Side-chain swaps in a nanobody against a DUF4325 protein

The starting design was a 116-residue nanobody (VHH) with no reliably predicted position on its target, a DUF4325 domain-containing protein from Gammaproteobacteria. All structures and binding effects described here were computed, not measured in a laboratory.

Target sequence, possibly one domain of the protein: MINIVIAKDFSKTPFGRYTTDSPNSAERFRRDFLVPAFKSGEQDVVVDFRGIAYGIGSSFLEEAFGGLVRKEGLAKSRLKGRLVIKSDMPFYKEQIEKFIDIAEPEAS

Starting nanobody sequence: EVQLVESGGGLVQPGRSLTLSCAASGFTVSNQDVGWYRQAPGKQRELVAAIVDSYAMYADSVKGRFTISRDNAKNSIYLQMNSLRPEDTALYYCAADVLSLRKFYWGQGTQVTVSS

Folding the sequences together gives this model.
């Protein structure tokens, strides 16, 4: 399995959608961590939310995980079959699953 | 049209207090991630404080001195800045991440100068 610990590997303070908003943005997290993890093989991808200094907003979650479908073209079924969310708060898992489910590929 | 308009900046002496206000229009602040950033000359813009999913969070350099708040009835965001220091001198921006529009908005900024 591939293990991404947000607070350790990325940032204790994730914020914003795009790299123009924040260096700790959802766009950078998706590009530099999520996409490589999902494309490196068929292993489960564990994303661990424990240890962040404060909460992560819905806009970050939508851009990072919904963007896997919308912007990166990853299939929903393969994401849901491989993605494992570790969190002290069930809210993050529920929101991430919702954002993946409602996302549609963007025309490019 | 989404707009964020900051006010309340000025010149103050070290150790004093200042309250920044940010009036929002074109969206409601109640369900959005909102925050305050600052940019000193020659520095990158940095997050000062934010409200995310009803949690307030702060940069280490301002913890215990600054307080972010939101007034849904006035559709406004505030930053109470206490015990101001010269290193707090910067252009302060209000920001909001408007989920339904998938867009992050900035105000024009209000200058805070802390000098004796």
């Amino acid at each position: 399995m591939i293990n991404i610990v947000i607070a350790k590997d990325f940032s204790k303070t994730p914020f914003g959608r795009y790299t123009t908003d924040s260096p700790n943005s959802a766009e950078r997290f998706r590009r530099d961590f999520l996409v490589p993890a999902f494309k490196s093989g068929e292993q489960d991808v564990v994303v661990d939310f424990r240890g962040i200094a404060y909460g992560i907003g819905s806009s970050f979650l939508e851009e990072a995980f919904g963007g896997l479908v919308r912007k990166e073209g990853l299939a929903k079924s393969r994401l849901k079959g491989r993605l494992v969310i570790k969190s002290d708060m069930p809210f993050y898992k529920e929101q991430i699953e919702k954002f993946i489910d409602i996302a549609e590929p963007e025309a490019s | 049209e989404v707009q964020l308009v900051e006010s309340g900046g000025g010149l103050v002496q070290p150790g004093r207090s200042l309250t920044l206000s940010c009036a929002a229009s074109g969206f409601t602040v109640s369900n959005q991630d909102v925050g305050w950033y600052r940019q000193a000359p020659g520095k990158q813009r940095e997050l000062v404080a934010a409200i995310v999913d009803s949690y307030a969070m702060y940069a280490d350099s301002v913890k215990g001195r600054f307080t972010i708040s939101r007034d849904n009835a006035k559709n406004s965001i505030y930053l109470q800045m206490n015990s101001l220091r010269p290193e707090d001198t910067a252009l302060y921006y209000c920001a909001a991440d408007v989920l339904s529009l998938r867009k992050f908005y900035w105000g024009q900024g209000t200058q805070v100068t802390v000098s004796s």

Numbering ran sequentially along each chain, without an antibody scheme. Each variant made one swap in the parent sequence, meaning the best design up to that point.

The first swap, D97L, in the binder's CDR3 loop, brought a decline in predicted affinity. Neither version had a dependable pose, so contacts could not explain the result, and D97 stayed.

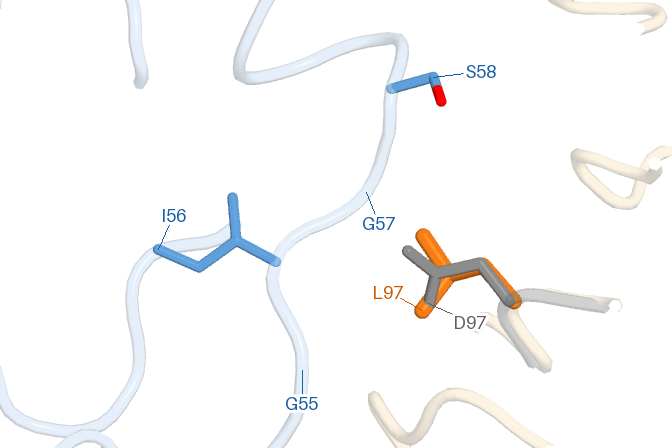
D97L near target G55, I56, G57 and S58 (blue), with the old side chain gray, the new one orange and the old binder laid onto the new pose. Throughout, dashed lines are the polar contacts of just the one model drawn; the description keeps to bonds found in a majority of the models.

With F104W in CDR3, the binder was predicted to outbind the parent sequence by far. A well-defined complex emerged, in which the tryptophan lay against target F15, R17, D21 and S59. Its larger ring probably supplied an anchoring surface that phenylalanine could not. This variant became the parent sequence.

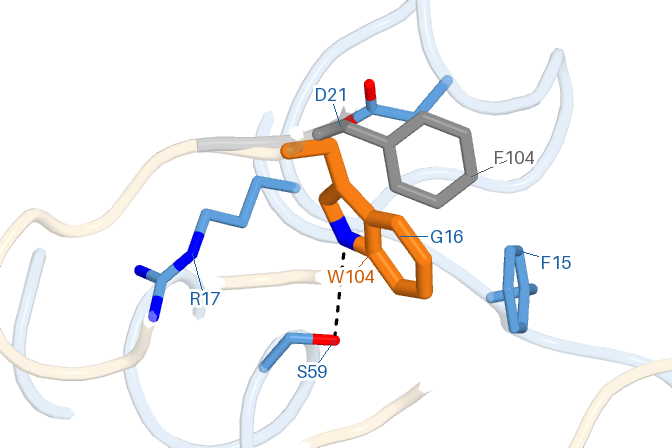
F104W beside target F15, R17, D21 and S59.

W104D was a large loss for predicted binding. Replacing the ring that had rested on target F15 and its neighbours with a small, charged group left the binder without a settled position. W104 was kept.

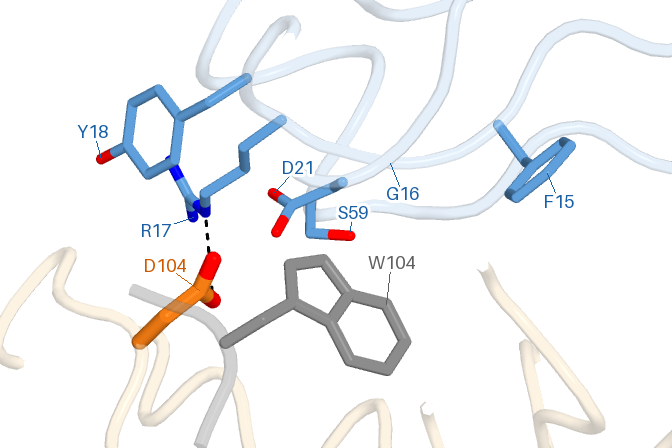
W104D with target F15, R17, D21 and S59.

In the CDR2 variant D53L, modelled binding was greatly diminished. Both side chains touched target F91, and binder Y37 even gained contact with target F15, so the contacts did not account for the loss. D53 remained.

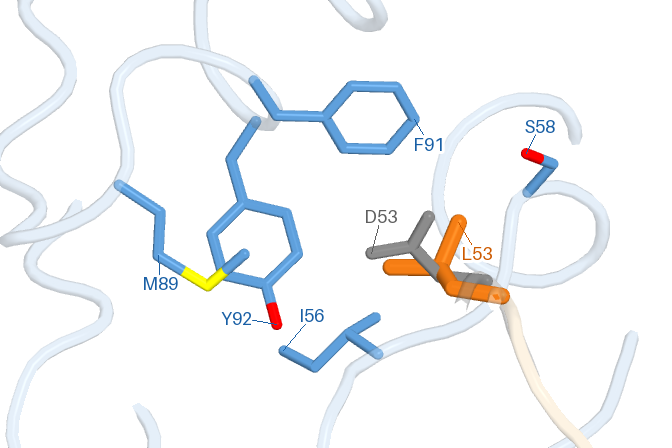
D53L near target M89, F91 and Y92.

For Y55W, also in CDR2, predicted affinity showed no real departure from the parent sequence. Tyrosine had met target G55, and tryptophan reached target Y54 as well. The extra contact brought no evident benefit, and the swap was not adopted.

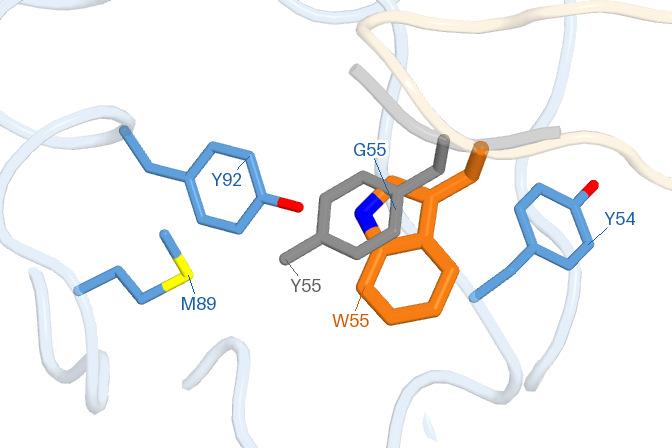
Y55W beside target Y54, G55, M89 and Y92.

With D97N in place, the binder was predicted to fall far short of the parent sequence. Aspartate had rested against target R17 and S59, forming a salt bridge with the arginine. Asparagine still touched S59 but offered R17 only a hydrogen bond. Since the two side chains are similar in size, the missing charge was the likely cause, and D97 was retained.

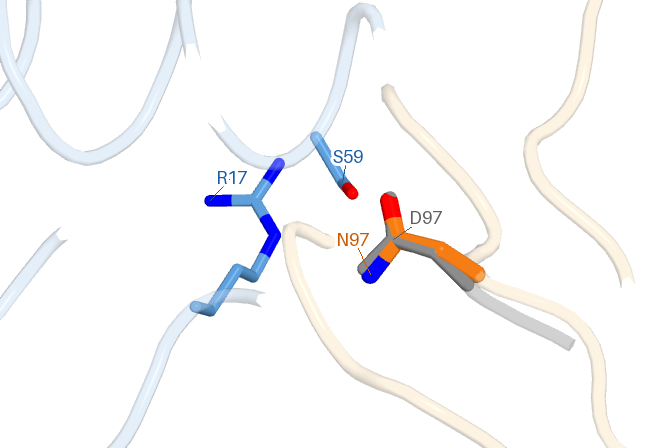
D97N with target R17 and S59.

D33E, in CDR1, was a gain for predicted binding. Like aspartate, glutamate touched target G57 and hydrogen-bonded to the backbone of S58 and S59 and to the S59 side chain, although it no longer packed against S59.

The pose also shifted. Binder Y37 traded a hydrogen bond to the target D21 backbone for contact with target F15, binder L47 moved from F15 to target Y54, binder A50 left F15, and binder V52 met target F91. The longer side chain may have let the nanobody settle better while keeping those serine hydrogen bonds. The swap was carried forward.

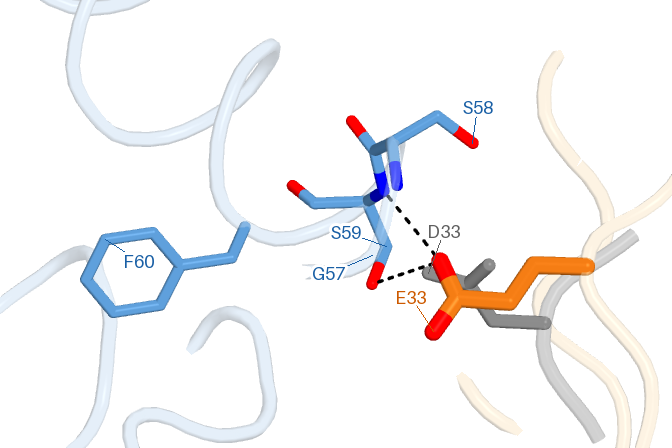
D33E beside target G57, S58, S59 and F60.

Variant Y55R showed diminished binding in the prediction. Tyrosine now lay against target M89 and F91, whereas arginine only grazed F91. Binder V52 also lost F91, though binder W104 gained target G16 and R17. This hydrophobic patch seemed to suit a ring better than a flexible, charged chain, and Y55 stayed.

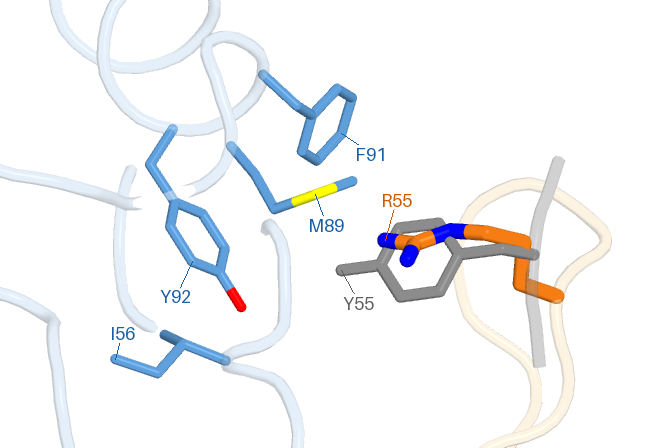
Y55R near target I56, M89, F91 and Y92.

Tried in the parent sequence carrying E33, D97N gave a steep decline in predicted affinity. The salt bridge to target R17 again became a hydrogen bond, and binder V52 lost target F91. The charge appeared to matter in both poses, so the swap was discarded.

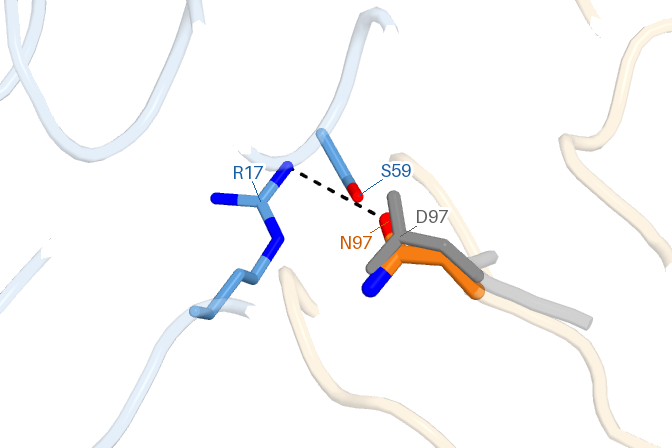
D97N beside target R17 and S59.

With the reversion W104F, the binder was expected to underperform the parent sequence severely. Tryptophan had contacted target F15 and S59 and hydrogen-bonded to S59. Phenylalanine, smaller and lacking the ring NH, left no dependable pose. E33 apparently could not compensate, and W104 was kept.

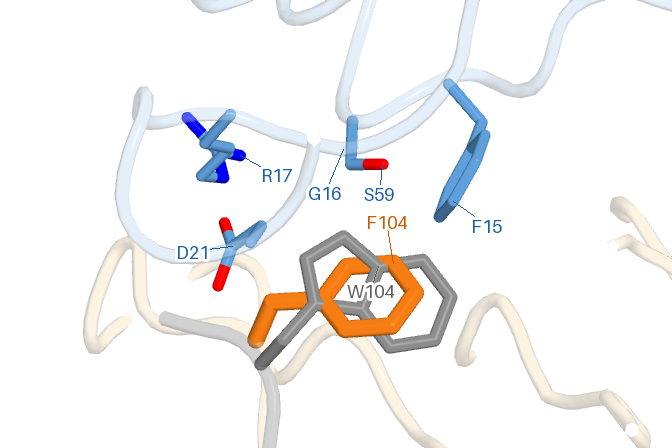
W104F with target F15, R17, D21 and S59.

V52Y, in CDR2, was a loss for computed binding. Valine had fitted against target G57, S58 and F91, while tyrosine gave up G57 and reached target Q95. Binder M57 picked up G57, but binder D53 lost F91. The bulky ring may have disturbed a snug fit, and valine remained.

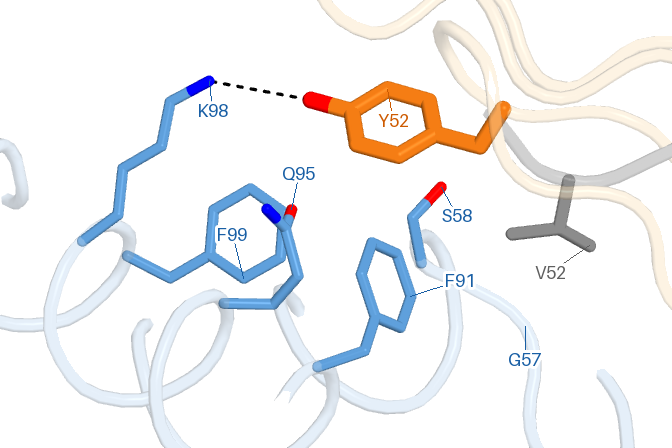
V52Y near target G57, S58, F91 and Q95.

In variant M57L, also in CDR2, predicted binding was sharply diminished. Methionine had spanned target Y54 and G55, but leucine reached only Y54. Binder V52, Y55 and W106 lost contact with target F91, M89 and F15, respectively, although binder L47 gained F15 and binder W104 gained target R17. Branched leucine perhaps could not follow the surface as flexible methionine did. M57 was retained.

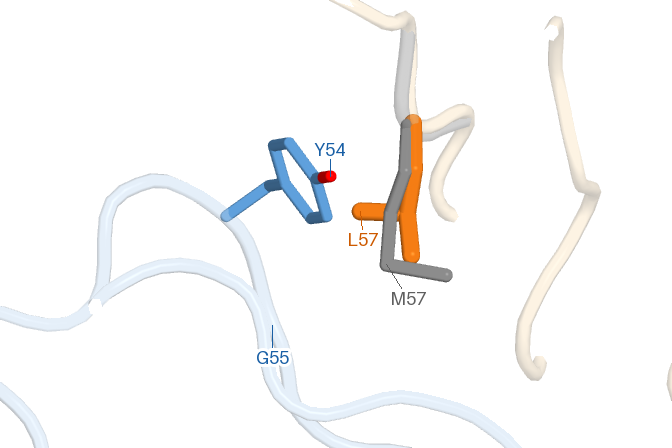
M57L beside target Y54 and G55, with the old binder laid onto the new pose.

The CDR3 swap R102D produced a large decline in predicted affinity. Arginine had lain against target R17 and R70, with a backbone hydrogen bond to target Y18 and a salt bridge to target E106. With aspartate, the binder could not be placed reliably. Reversing the charge probably cost more at E106 than it saved in repulsion from R70, and R102 stayed.

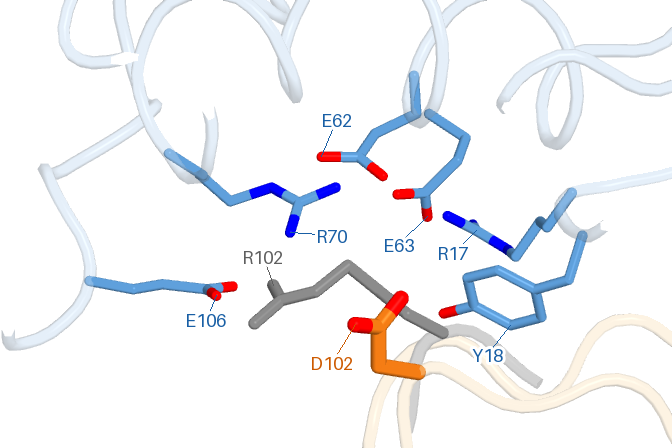
R102D laid onto the earlier design's pose, with target R17, Y18, E62, R70 and E106.

With A56T in CDR2, the binder was predicted to outbind the parent sequence. Neither residue touched the target consistently, but neighbouring binder Y55 gained a hydrogen bond to the backbone of target I56. The β-branched threonine may have acted indirectly by shaping the loop. This variant became the parent sequence.

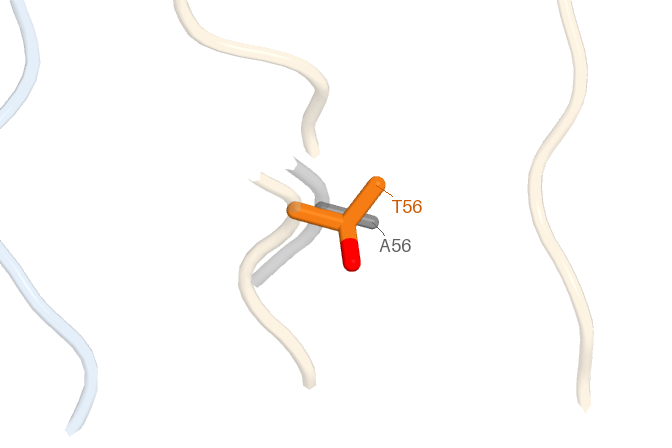
A56T, with no target residue close enough to be drawn.

Repeated in this background, Y55R was a loss for predicted binding. Arginine kept contact with target F91 but gave up target M89 and the new bond to I56, which likely explained the decline. Binder V52 lost F91, binder W104 exchanged target F15 for G16 and R17, and binder W106 gained a hydrogen bond to target D21. Tyrosine was kept.

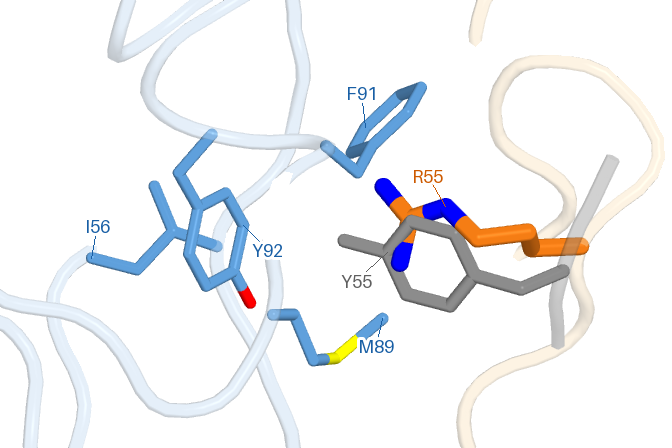
Y55R with target I56, M89, F91 and Y92.

In the CDR2 variant A59S, modelled binding was essentially preserved. Alanine had rested on target Y54, which serine merely brushed, suggesting that this contact had some latitude. The parent sequence was unchanged.

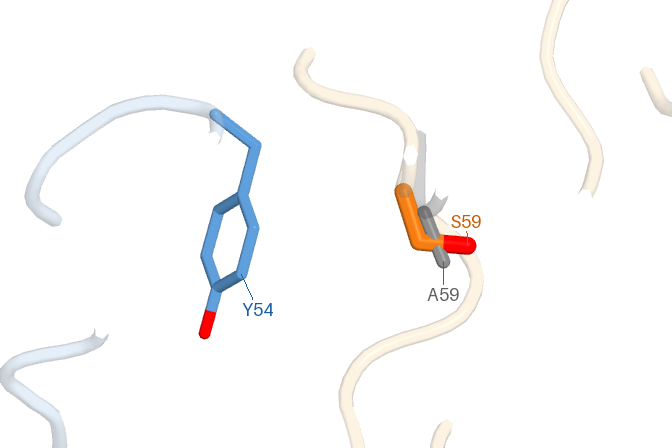
A59S beside target Y54.

For Q32E, in CDR1, predicted affinity fell far below that of the parent sequence. Neither residue made lasting contact with the target. Binder E33 gained a hydrogen bond to target S58, but binder Y55 lost its bond to target I56 and binder M57 left target Y54. The added charge may have unsettled the loops indirectly, and the swap was dropped.

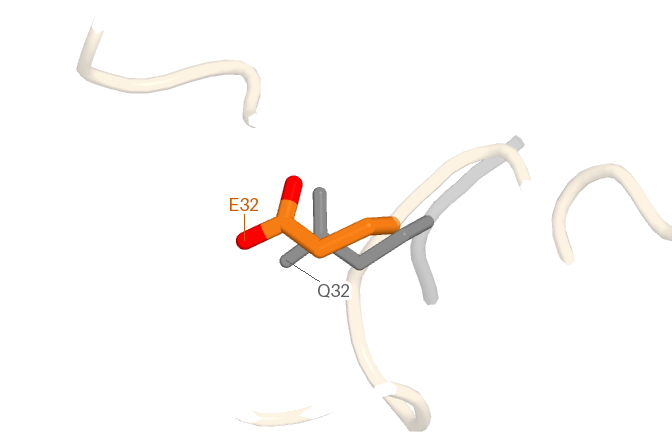
Q32E, with no target residue near enough to show.

The best design combined D33E+A56T+F104W. It had a confidently modelled interface and far better predicted binding than the starting design.

Final nanobody sequence: EVQLVESGGGLVQPGRSLTLSCAASGFTVSNQEVGWYRQAPGKQRELVAAIVDSYTMYADSVKGRFTISRDNAKNSIYLQMNSLRPEDTALYYCAADVLSLRKWYWGQGTQVTVSS

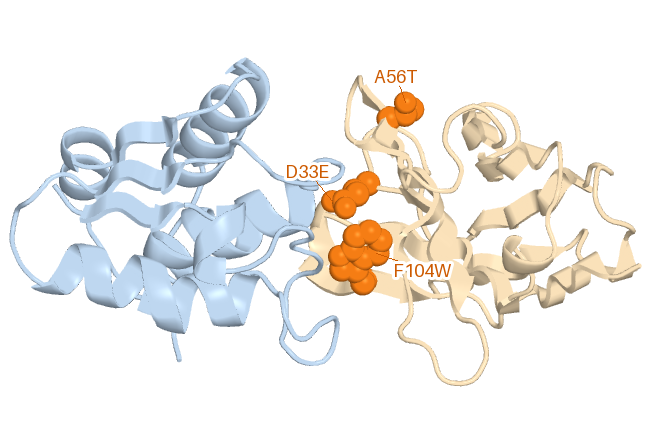
The whole final complex, with the target pale blue, the binder pale orange and the side chains of D33E+A56T+F104W as orange spheres.

Against this target, the predictions favored tryptophan at binder position 104, lying on target F15, D21 and S59 and hydrogen-bonding to the serine. They also favored three charged binder residues: D97 to pair with target R17, R102 to pair with target E62 and E106 in the final complex, and E33 to accept hydrogen bonds from target S58 and S59.

In the binder's CDR2, they favored compact V52 and acidic D53 beside target F91, aromatic Y55 against target M89 and F91, and flexible M57 along target Y54, G55 and I56. Binder T56 seemed to help without steady contact of its own.

The predictions argued against shrinking binder residue 104, removing the charge at 97, reversing it at 102, or introducing glutamate at 32, tyrosine at 52, arginine at 55, or leucine at 53 or 57.